Scientist: How does a nanobody grip a site where acidic side chains and exposed loop backbone lie beside a hydrophobic patch? The target is a DNA mimic protein DMP19 C-terminal domain-containing protein from Bacteroidales.

Target sequence: MKEVKMDDKVLQMAAEKGYDEFVSTITQAILNAIGGELNGENMAQLNADQITLLAYHYLYEEVMEGGFVQLIHNGLGSFIFLNPTGKAFREWGLQELFKILGKTHRLYSKYHAEIERDCDDETFMAMYEQFAEFDEFDEQFVENEELFTRQIARYVDHHLDHFVVIAHE

Starting nanobody: ELQLVESGGGLVQAGGSLTVSCAASGFSSRRGSMHWSRQAPGKERELVATITSRGTLNYADTVKGRFTISRDNAKNTLYLQMNSLKPEDTAMYYCARTDYKSFFKQYWGQGTQVTVSG

Backbone model:
């Protein structure tokens, strides 16, 4: 496991600001420890819980900006759908996220090659109408994202030593 | 063809400034993350600065406040502006891109040498 050191006061301040800030602070600490972005080299340095938290980070960022179509077009579909990520979220208590990912996985399997094709901006924007079956799951994610973040925060809080090492300086 | 080509390296006096650039071609992802790393002789390669797919910036502590990473998406070019250069910044500077579709595989350029004298 990559040792991700966190200042206890920084973490306490983040927790006082709310679930979003708590989750983002720990996520950012992990990202900073590996250099700001996940890659094949540094992924081997992380444990399963750290990787699952980063998977949520990428999922959240892409779906909130441009939906599952964007997530797949940017190449994250294999990371999100072809790993046991959904099962990990279910174990963390995110039952509704697990259901969304399961249903979206079927659409990923059907359409990913078309969505992943390199194209210009005009063609990409047309994909939203062409692959409108994803709209339902984008909406479900957006409607529940605050709940998901709270559930993530609860798991991380209860398993804090899986993610970071608290430094008392 | 997937290519990253660095340029702009050279010899500069301590306290000076230099910009290196990285032209990317052949990449299919519109929002790939990119970073600069450097390697001095006899040392391990170290991460210098990252610009994530979303535009978030990250810097190593040793360069924070002196270096600025930026990206011009229209030119598909990554930049590193290096100010207040020190002899310790002497290294081969590499750009890299992470490809999410290939399970976070990294693609590297061949590097550009930066040498800081004095």
């Amino acid at each position: 496991m990559k040792e991700v050191k966190m200042d206890d006061k920084v973490l306490q301040m983040a927790a006082e600001k709310g679930y979003d800030e708590f989750v983002s602070t720990i996520t950012q600490a992990i990202l900073n420890a590996i250099g700001g972005e996940l890659n094949g080299e540094n992924m081997a340095q992380l444990n399963a819980d750290q990787i699952t938290l980063l998977a949520y980070h990428y999922l959240y960022e892409e779906v909130m900006e441009g939906g599952f179509v964007q997530l797949i077009h940017n190449g994250l579909g294999s990371f999100i759908f072809l790993n046991p990520t959904g099962k990990a979220f279910r174990e963390w208590g995110l039952q509704e996220l697990f259901k969304i990912l399961g249903k979206t996985h079927r659409l990923y399997s059907k359409y990913h090659a078309e969505i992943e094709r390199d194209c210009d901006d005009e063609t990409f924007m047309a994909m939203y109408e062409q692959f409108a079956e994803f709209d339902e799951f984008d909406e479900q994610f957006v409607e529940n994202e605050e709940l998901f973040t709270r559930q993530i925060a609860r798991y991380v809080d209860h398993h804090l030593d899986h993610f970071v090492v608290i430094a008392h300086e | 063809e997937l290519q990253l080509v660095e340029s702009g390296g050279g010899l500069v006096q301590a306290g000076g400034s230099l910009t290196v650039s990285c032209a990317a071609s052949g990449f299919s992802s519109r929002r790939g993350s990119m970073h600069w790393s450097r390697q001095a002789p006899g040392k391990e390669r170290e991460l210098v600065a990252t610009i994530t797919s979303r535009g978030t910036l990250n810097y190593a502590d040793t360069v924070k406040g002196r270096f600025t990473i930026s990206r011009d998406n229209a030119k598909n070019t990554l930049y590193l502006q290096m100010n207040s250069l020190k002899p310790e910044d002497t290294a081969m500077y590499y750009c890299a891109r992470t490809d999410y579709k290939s399970f976070f595989k990294q693609y590297w350029g061949q590097g550009t040498q930066v040498t800081v004298s004095g």

Colleague: It has to cover nonpolar surface while finding partners for the polar groups it buries. Every structure and effect here is predicted, and none comes from a binding measurement.

Scientist: What does Thr50His do in the binder's CDR2?

Colleague: It is inferior to the start by the score. Thr50 hydrogen-bonds to the backbone of target Gly35, and with histidine no reliable pose emerges. The ring may be too bulky so near that loop.

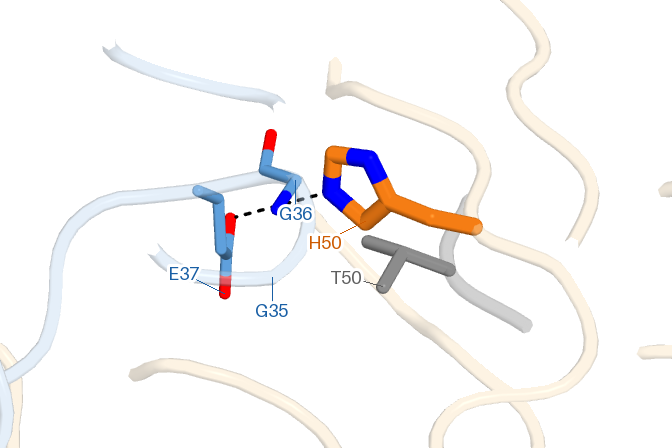
Thr50His beside target Gly35, Gly36 and Glu37, with the old side chain gray, the new one orange and target residues blue. Throughout, dashed lines are the polar contacts of just the one model drawn; only those that persist from model to model count as bonds in the text.

Scientist: And Thr52Arg/Tyr100Val, across CDR2 and CDR3?

Colleague: The pair is inferior too, and its placement is uncertain. Thr52 only grazes target Gly36 and Glu37, while Tyr100 hydrogen-bonds to Glu37 and lies against Gly75 and Leu76. Crowding or lost contacts could be responsible, but the swaps cannot be separated.

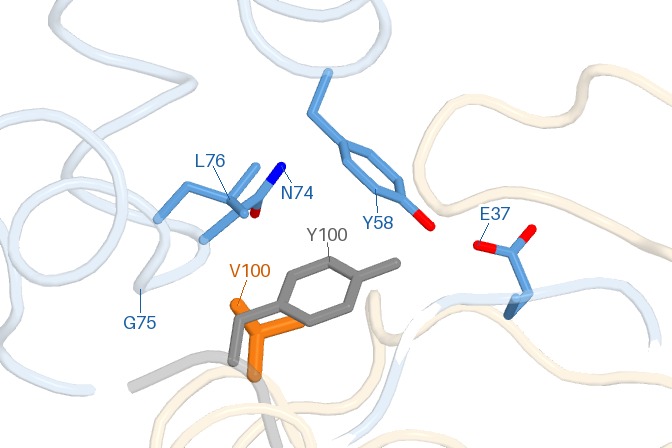
Tyr100Val near target Glu37, Gly75 and Leu76.

Scientist: How about Gln106Val in CDR3?

Colleague: That design is superior by the score and becomes the baseline, on which further swaps are made. Glutamine rests on target Asn39, whereas valine covers both Asn39 and Glu41. Binder Ser53 and Trp108 gain hydrogen bonds to target Glu37 and Glu41 respectively, though binder Lys101 loses its backbone bond to Gly75. A compact side chain may let the target loop sit closer.

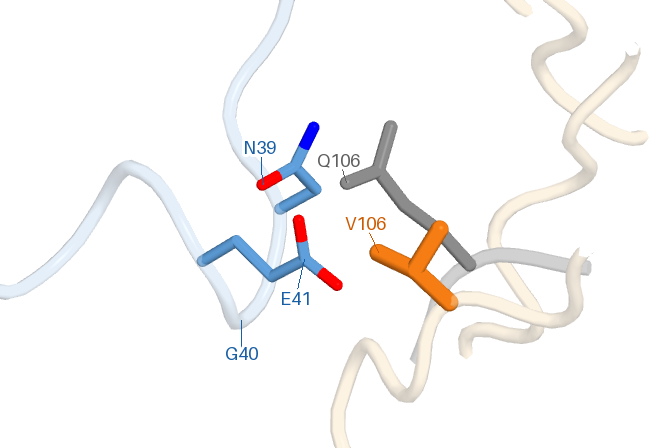
Gln106Val with target Asn39, Gly40 and Glu41.

Scientist: What happens with Phe104His, also in CDR3?

Colleague: By the score it is far inferior, with no dependable pose. Phe104 nestles among target Leu38, Asn39, Met43, Leu76 and Phe79, and its backbone hydrogen-bonds to that of Gly40. A smaller, polar ring probably suits this largely hydrophobic pocket poorly.

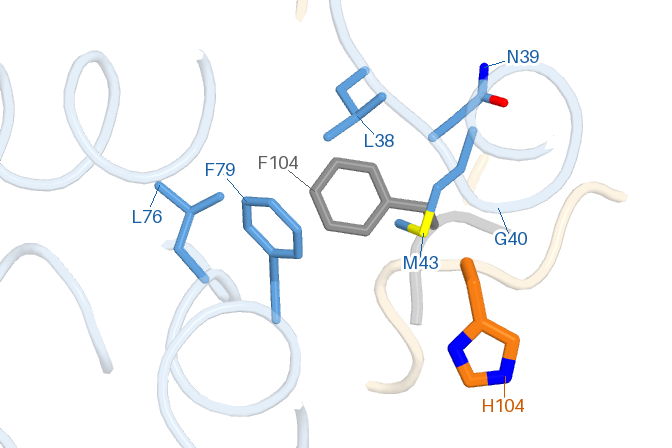
Phe104His among target Leu38, Met43, Leu76 and Phe79.

Scientist: And Arg54Lys/Thr98Leu, in CDR2 and CDR3?

Colleague: Far inferior to the baseline, and the complex cannot be modelled with confidence. Arg54 forms salt bridges with target Glu61, Glu62 and Glu65, and Thr98 touches target Asn39. Lysine may span the acids less well, or leucine may crowd the loop, so neither takes the blame alone.

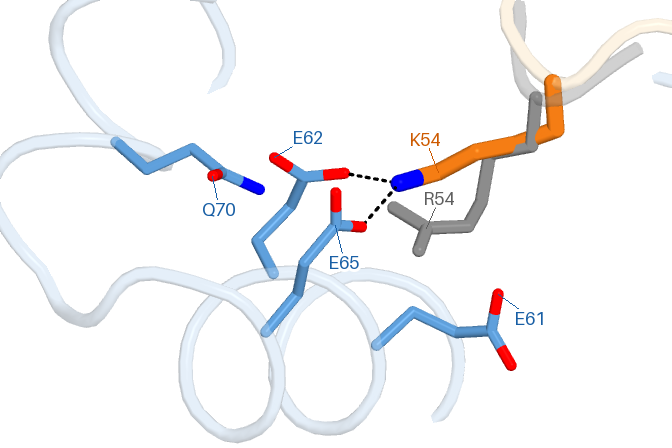
Arg54Lys facing target Glu61, Glu62 and Glu65.

Scientist: What about Arg54Ser by itself?

Colleague: The score ranks it inferior. Serine hardly reaches target Glu65, and the position's salt bridges vanish, which is the likely cost. Binder Arg31 also trades target Glu65 for Asp118, and binder Thr50 loses its hydrogen bond.

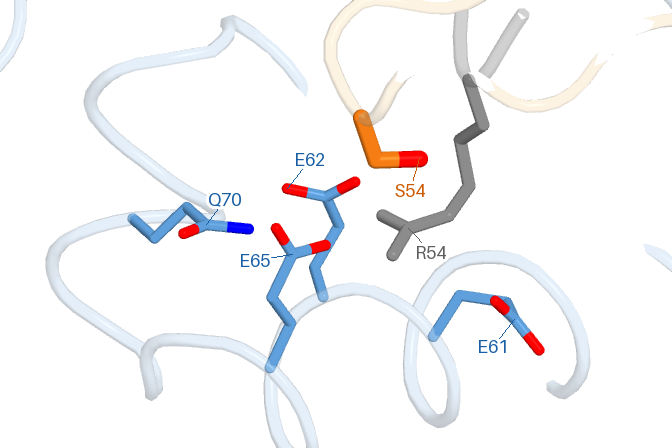
Arg54Ser with target Glu61, Glu62, Glu65 and Gln70.

Scientist: How does Thr52Tyr fare?

Colleague: It comes out far inferior. In this baseline Thr52 sits against target Gly36 and Glu37, and the tyrosine design has no trustworthy pose. There seems to be too little room for a large ring.

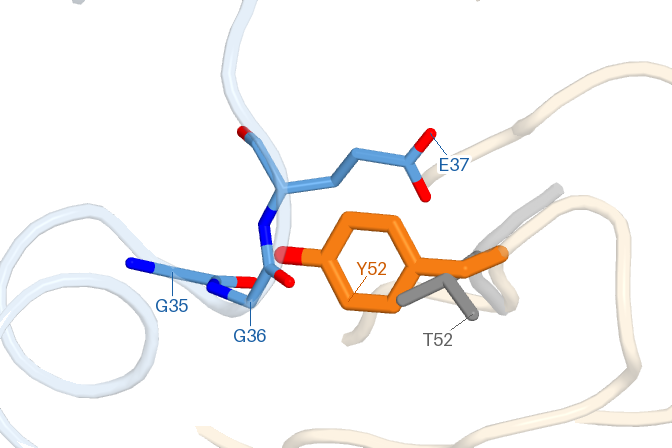
Thr52Tyr, laid onto the earlier design's pose, beside target Gly35, Gly36 and Glu37.

Scientist: What does Arg31Ser do in CDR1?

Colleague: It is superior by the score and joins Val106 in the baseline. Arg31 bridges to target Glu62 and Glu65 and touches Asn74, while serine only brushes Asn74. Binder Ser53 also loses its bonds to target Glu37, so the contacts do not explain the gain.

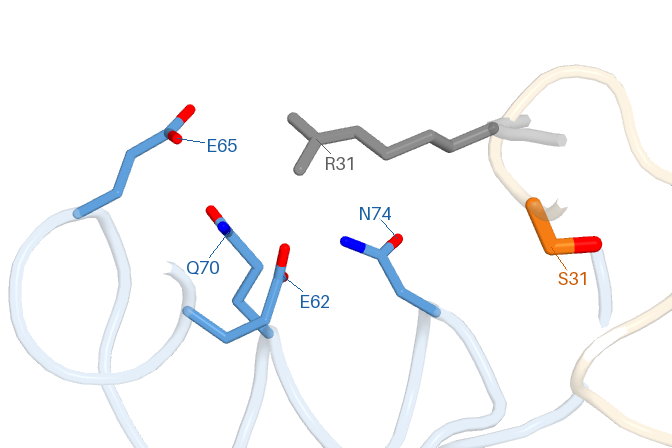
Arg31Ser near target Glu62, Glu65 and Asn74.

Scientist: And Phe103Leu in CDR3?

Colleague: The two are about level, so Phe103 stays. The ring meets target Ser78 and Phe79, and leucine keeps only Ser78. Binder Lys101 exchanges a hydrogen bond with target Glu116 for one with Ser78. The ring at 103 appears dispensable.

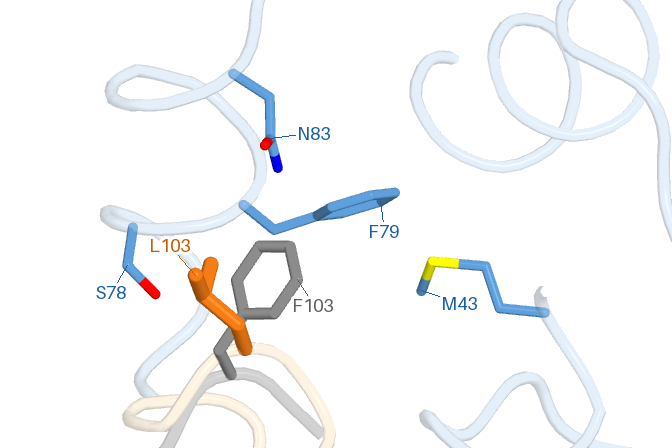
Phe103Leu alongside target Ser78, Phe79 and Asn83.

Scientist: Where does Arg54Phe rank?

Colleague: It is inferior to the baseline. Phenylalanine lies against target Tyr58 and Glu61 but gives up the salt bridges to Glu62 and Glu65. Together with the serine result, this suggests that bulk cannot replace positive charge here.

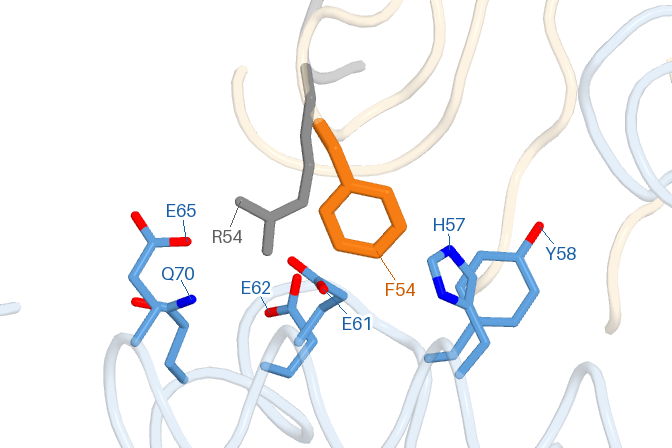
Arg54Phe near target Tyr58, Glu61, Glu62 and Glu65.

Scientist: What about Phe104Val?

Colleague: That swap is far inferior by the score and leaves the pose unresolved. Valine is hydrophobic but probably too short to fill the pocket that phenylalanine occupies. Given the histidine result, both size and nonpolar character seem to matter.

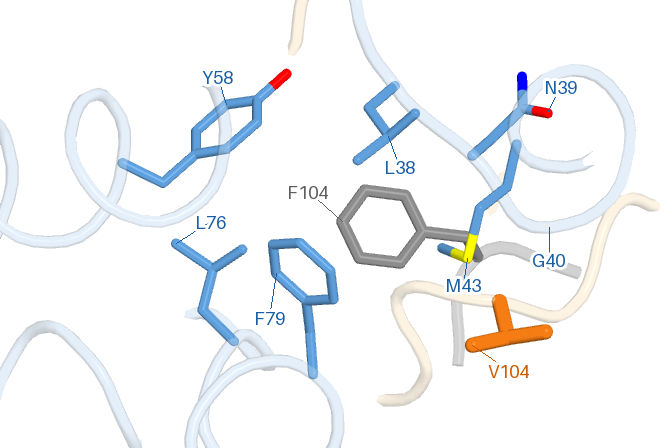
Phe104Val among target Leu38, Met43, Leu76 and Phe79.

Scientist: And Asn58Gln in the binder's CDR2?

Colleague: The score is essentially unchanged, and Asn58 stays. Asparagine rests on target Gly35 and Gly36. Glutamine hydrogen-bonds to the backbone of target Asn32 and Gly36, and binder Ser53 regains its bonds to Glu37. These bonds may only repay the cost of displacing water.

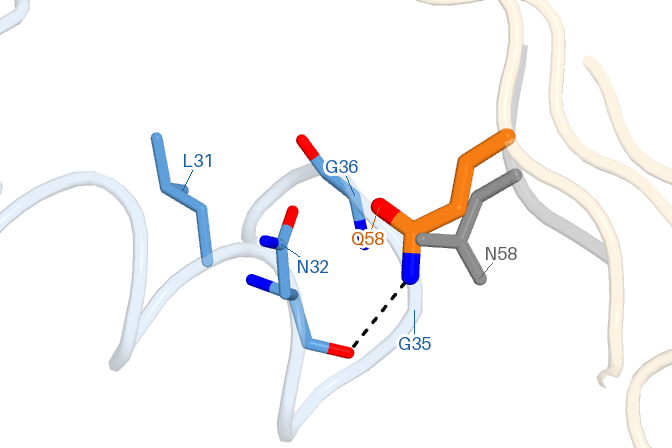
Asn58Gln with target Asn32, Gly35 and Gly36.

Scientist: What comes of Ser31Arg/Lys101Leu, in CDR1 and CDR3?

Colleague: The design is superior, and both swaps enter the baseline. Arg31, like serine, just grazes target Asn74. Leu101 keeps lysine's contact with target Gly75 and Glu116 without the hydrogen bond to Glu116's backbone, and binder Ser53 again bonds to Glu37. Only Leu101 separates this design from the lower-ranked Gln106Val baseline, so leucine helps when Arg31 is present, perhaps because this spot mainly needs nonpolar contact.

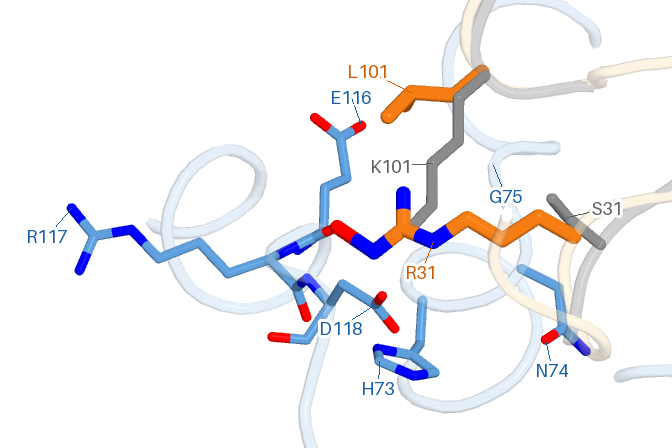
Ser31Arg/Lys101Leu near target Asn74, Gly75 and Glu116.

Scientist: How does Asn58Ser compare?

Colleague: By the score, it is inferior. Here Asn58 hydrogen-bonds to target Asn32 and covers Gly35 and Gly36, while serine loses the bond and scarcely reaches the glycines. Binder Ser53 loses its bonds too, although binder Arg31 gains contacts with target His73 and Asn74. Serine is probably too short.

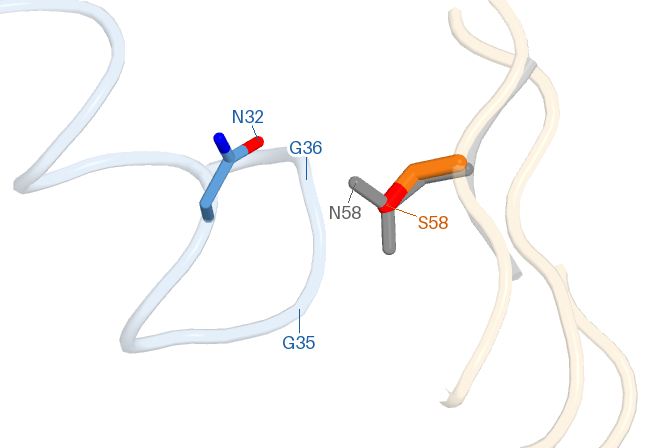
Asn58Ser beside target Asn32, Gly35 and Gly36.

Scientist: And Asn58Tyr?

Colleague: Tyrosine is superior by the score and is carried forward. It gives up the hydrogen bond but lies across target Asn32, Gly35 and Gly36. Glycines leave the backbone exposed, which plausibly suits a flat ring. With glutamine neutral and serine inferior, coverage seems to count more than hydrogen bonding.

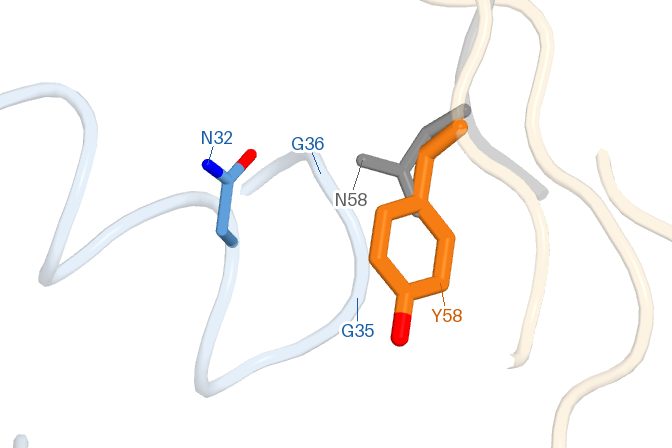
Asn58Tyr with target Asn32, Gly35 and Gly36.

Scientist: Which design ranks highest overall?

Colleague: The one carrying Asn58Tyr/Lys101Leu/Gln106Val. It is far superior to the start by the score, and its interface is predicted with confidence.

Its sequence: ELQLVESGGGLVQAGGSLTVSCAASGFSSRRGSMHWSRQAPGKERELVATITSRGTLYYADTVKGRFTISRDNAKNTLYLQMNSLKPEDTAMYYCARTDYLSFFKVYWGQGTQVTVSG

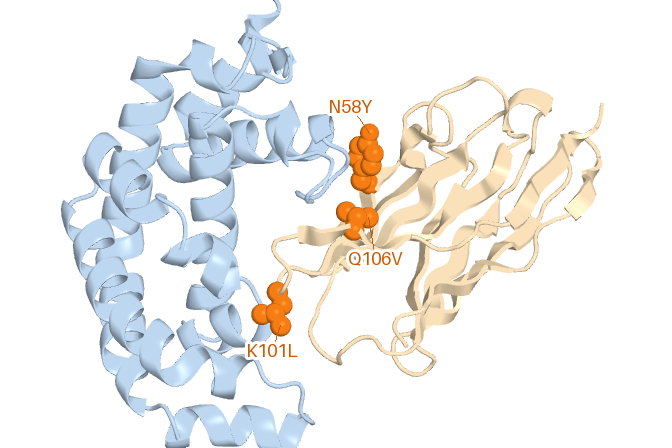
The whole final complex, with the target pale blue, the binder pale orange and the Asn58Tyr/Lys101Leu/Gln106Val side chains as orange spheres.

Scientist: So what does this target want from a binder?

Colleague: The predictions favor a large nonpolar ring, binder Phe104, in the pocket lined by target Leu38, Met43, Leu76 and Phe79, and a positive Arg54 facing target Glu61, Glu62 and Glu65. Around those, they favor binder Tyr58 over the glycines, nonpolar Leu101 and Val106, and small threonines at 50 and 52. Binder Tyr100 keeps its hydrogen bond to target Glu37, though no swap tests it alone. Binder position 103 accepts leucine, and 31 does not need a charge.

They disfavor bulky rings at binder positions 50 and 52, a small or polar residue at 104, loss of charge at 54, and a very short side chain at 58. Extra hydrogen bonds or salt bridges alone do not guarantee stronger predicted binding.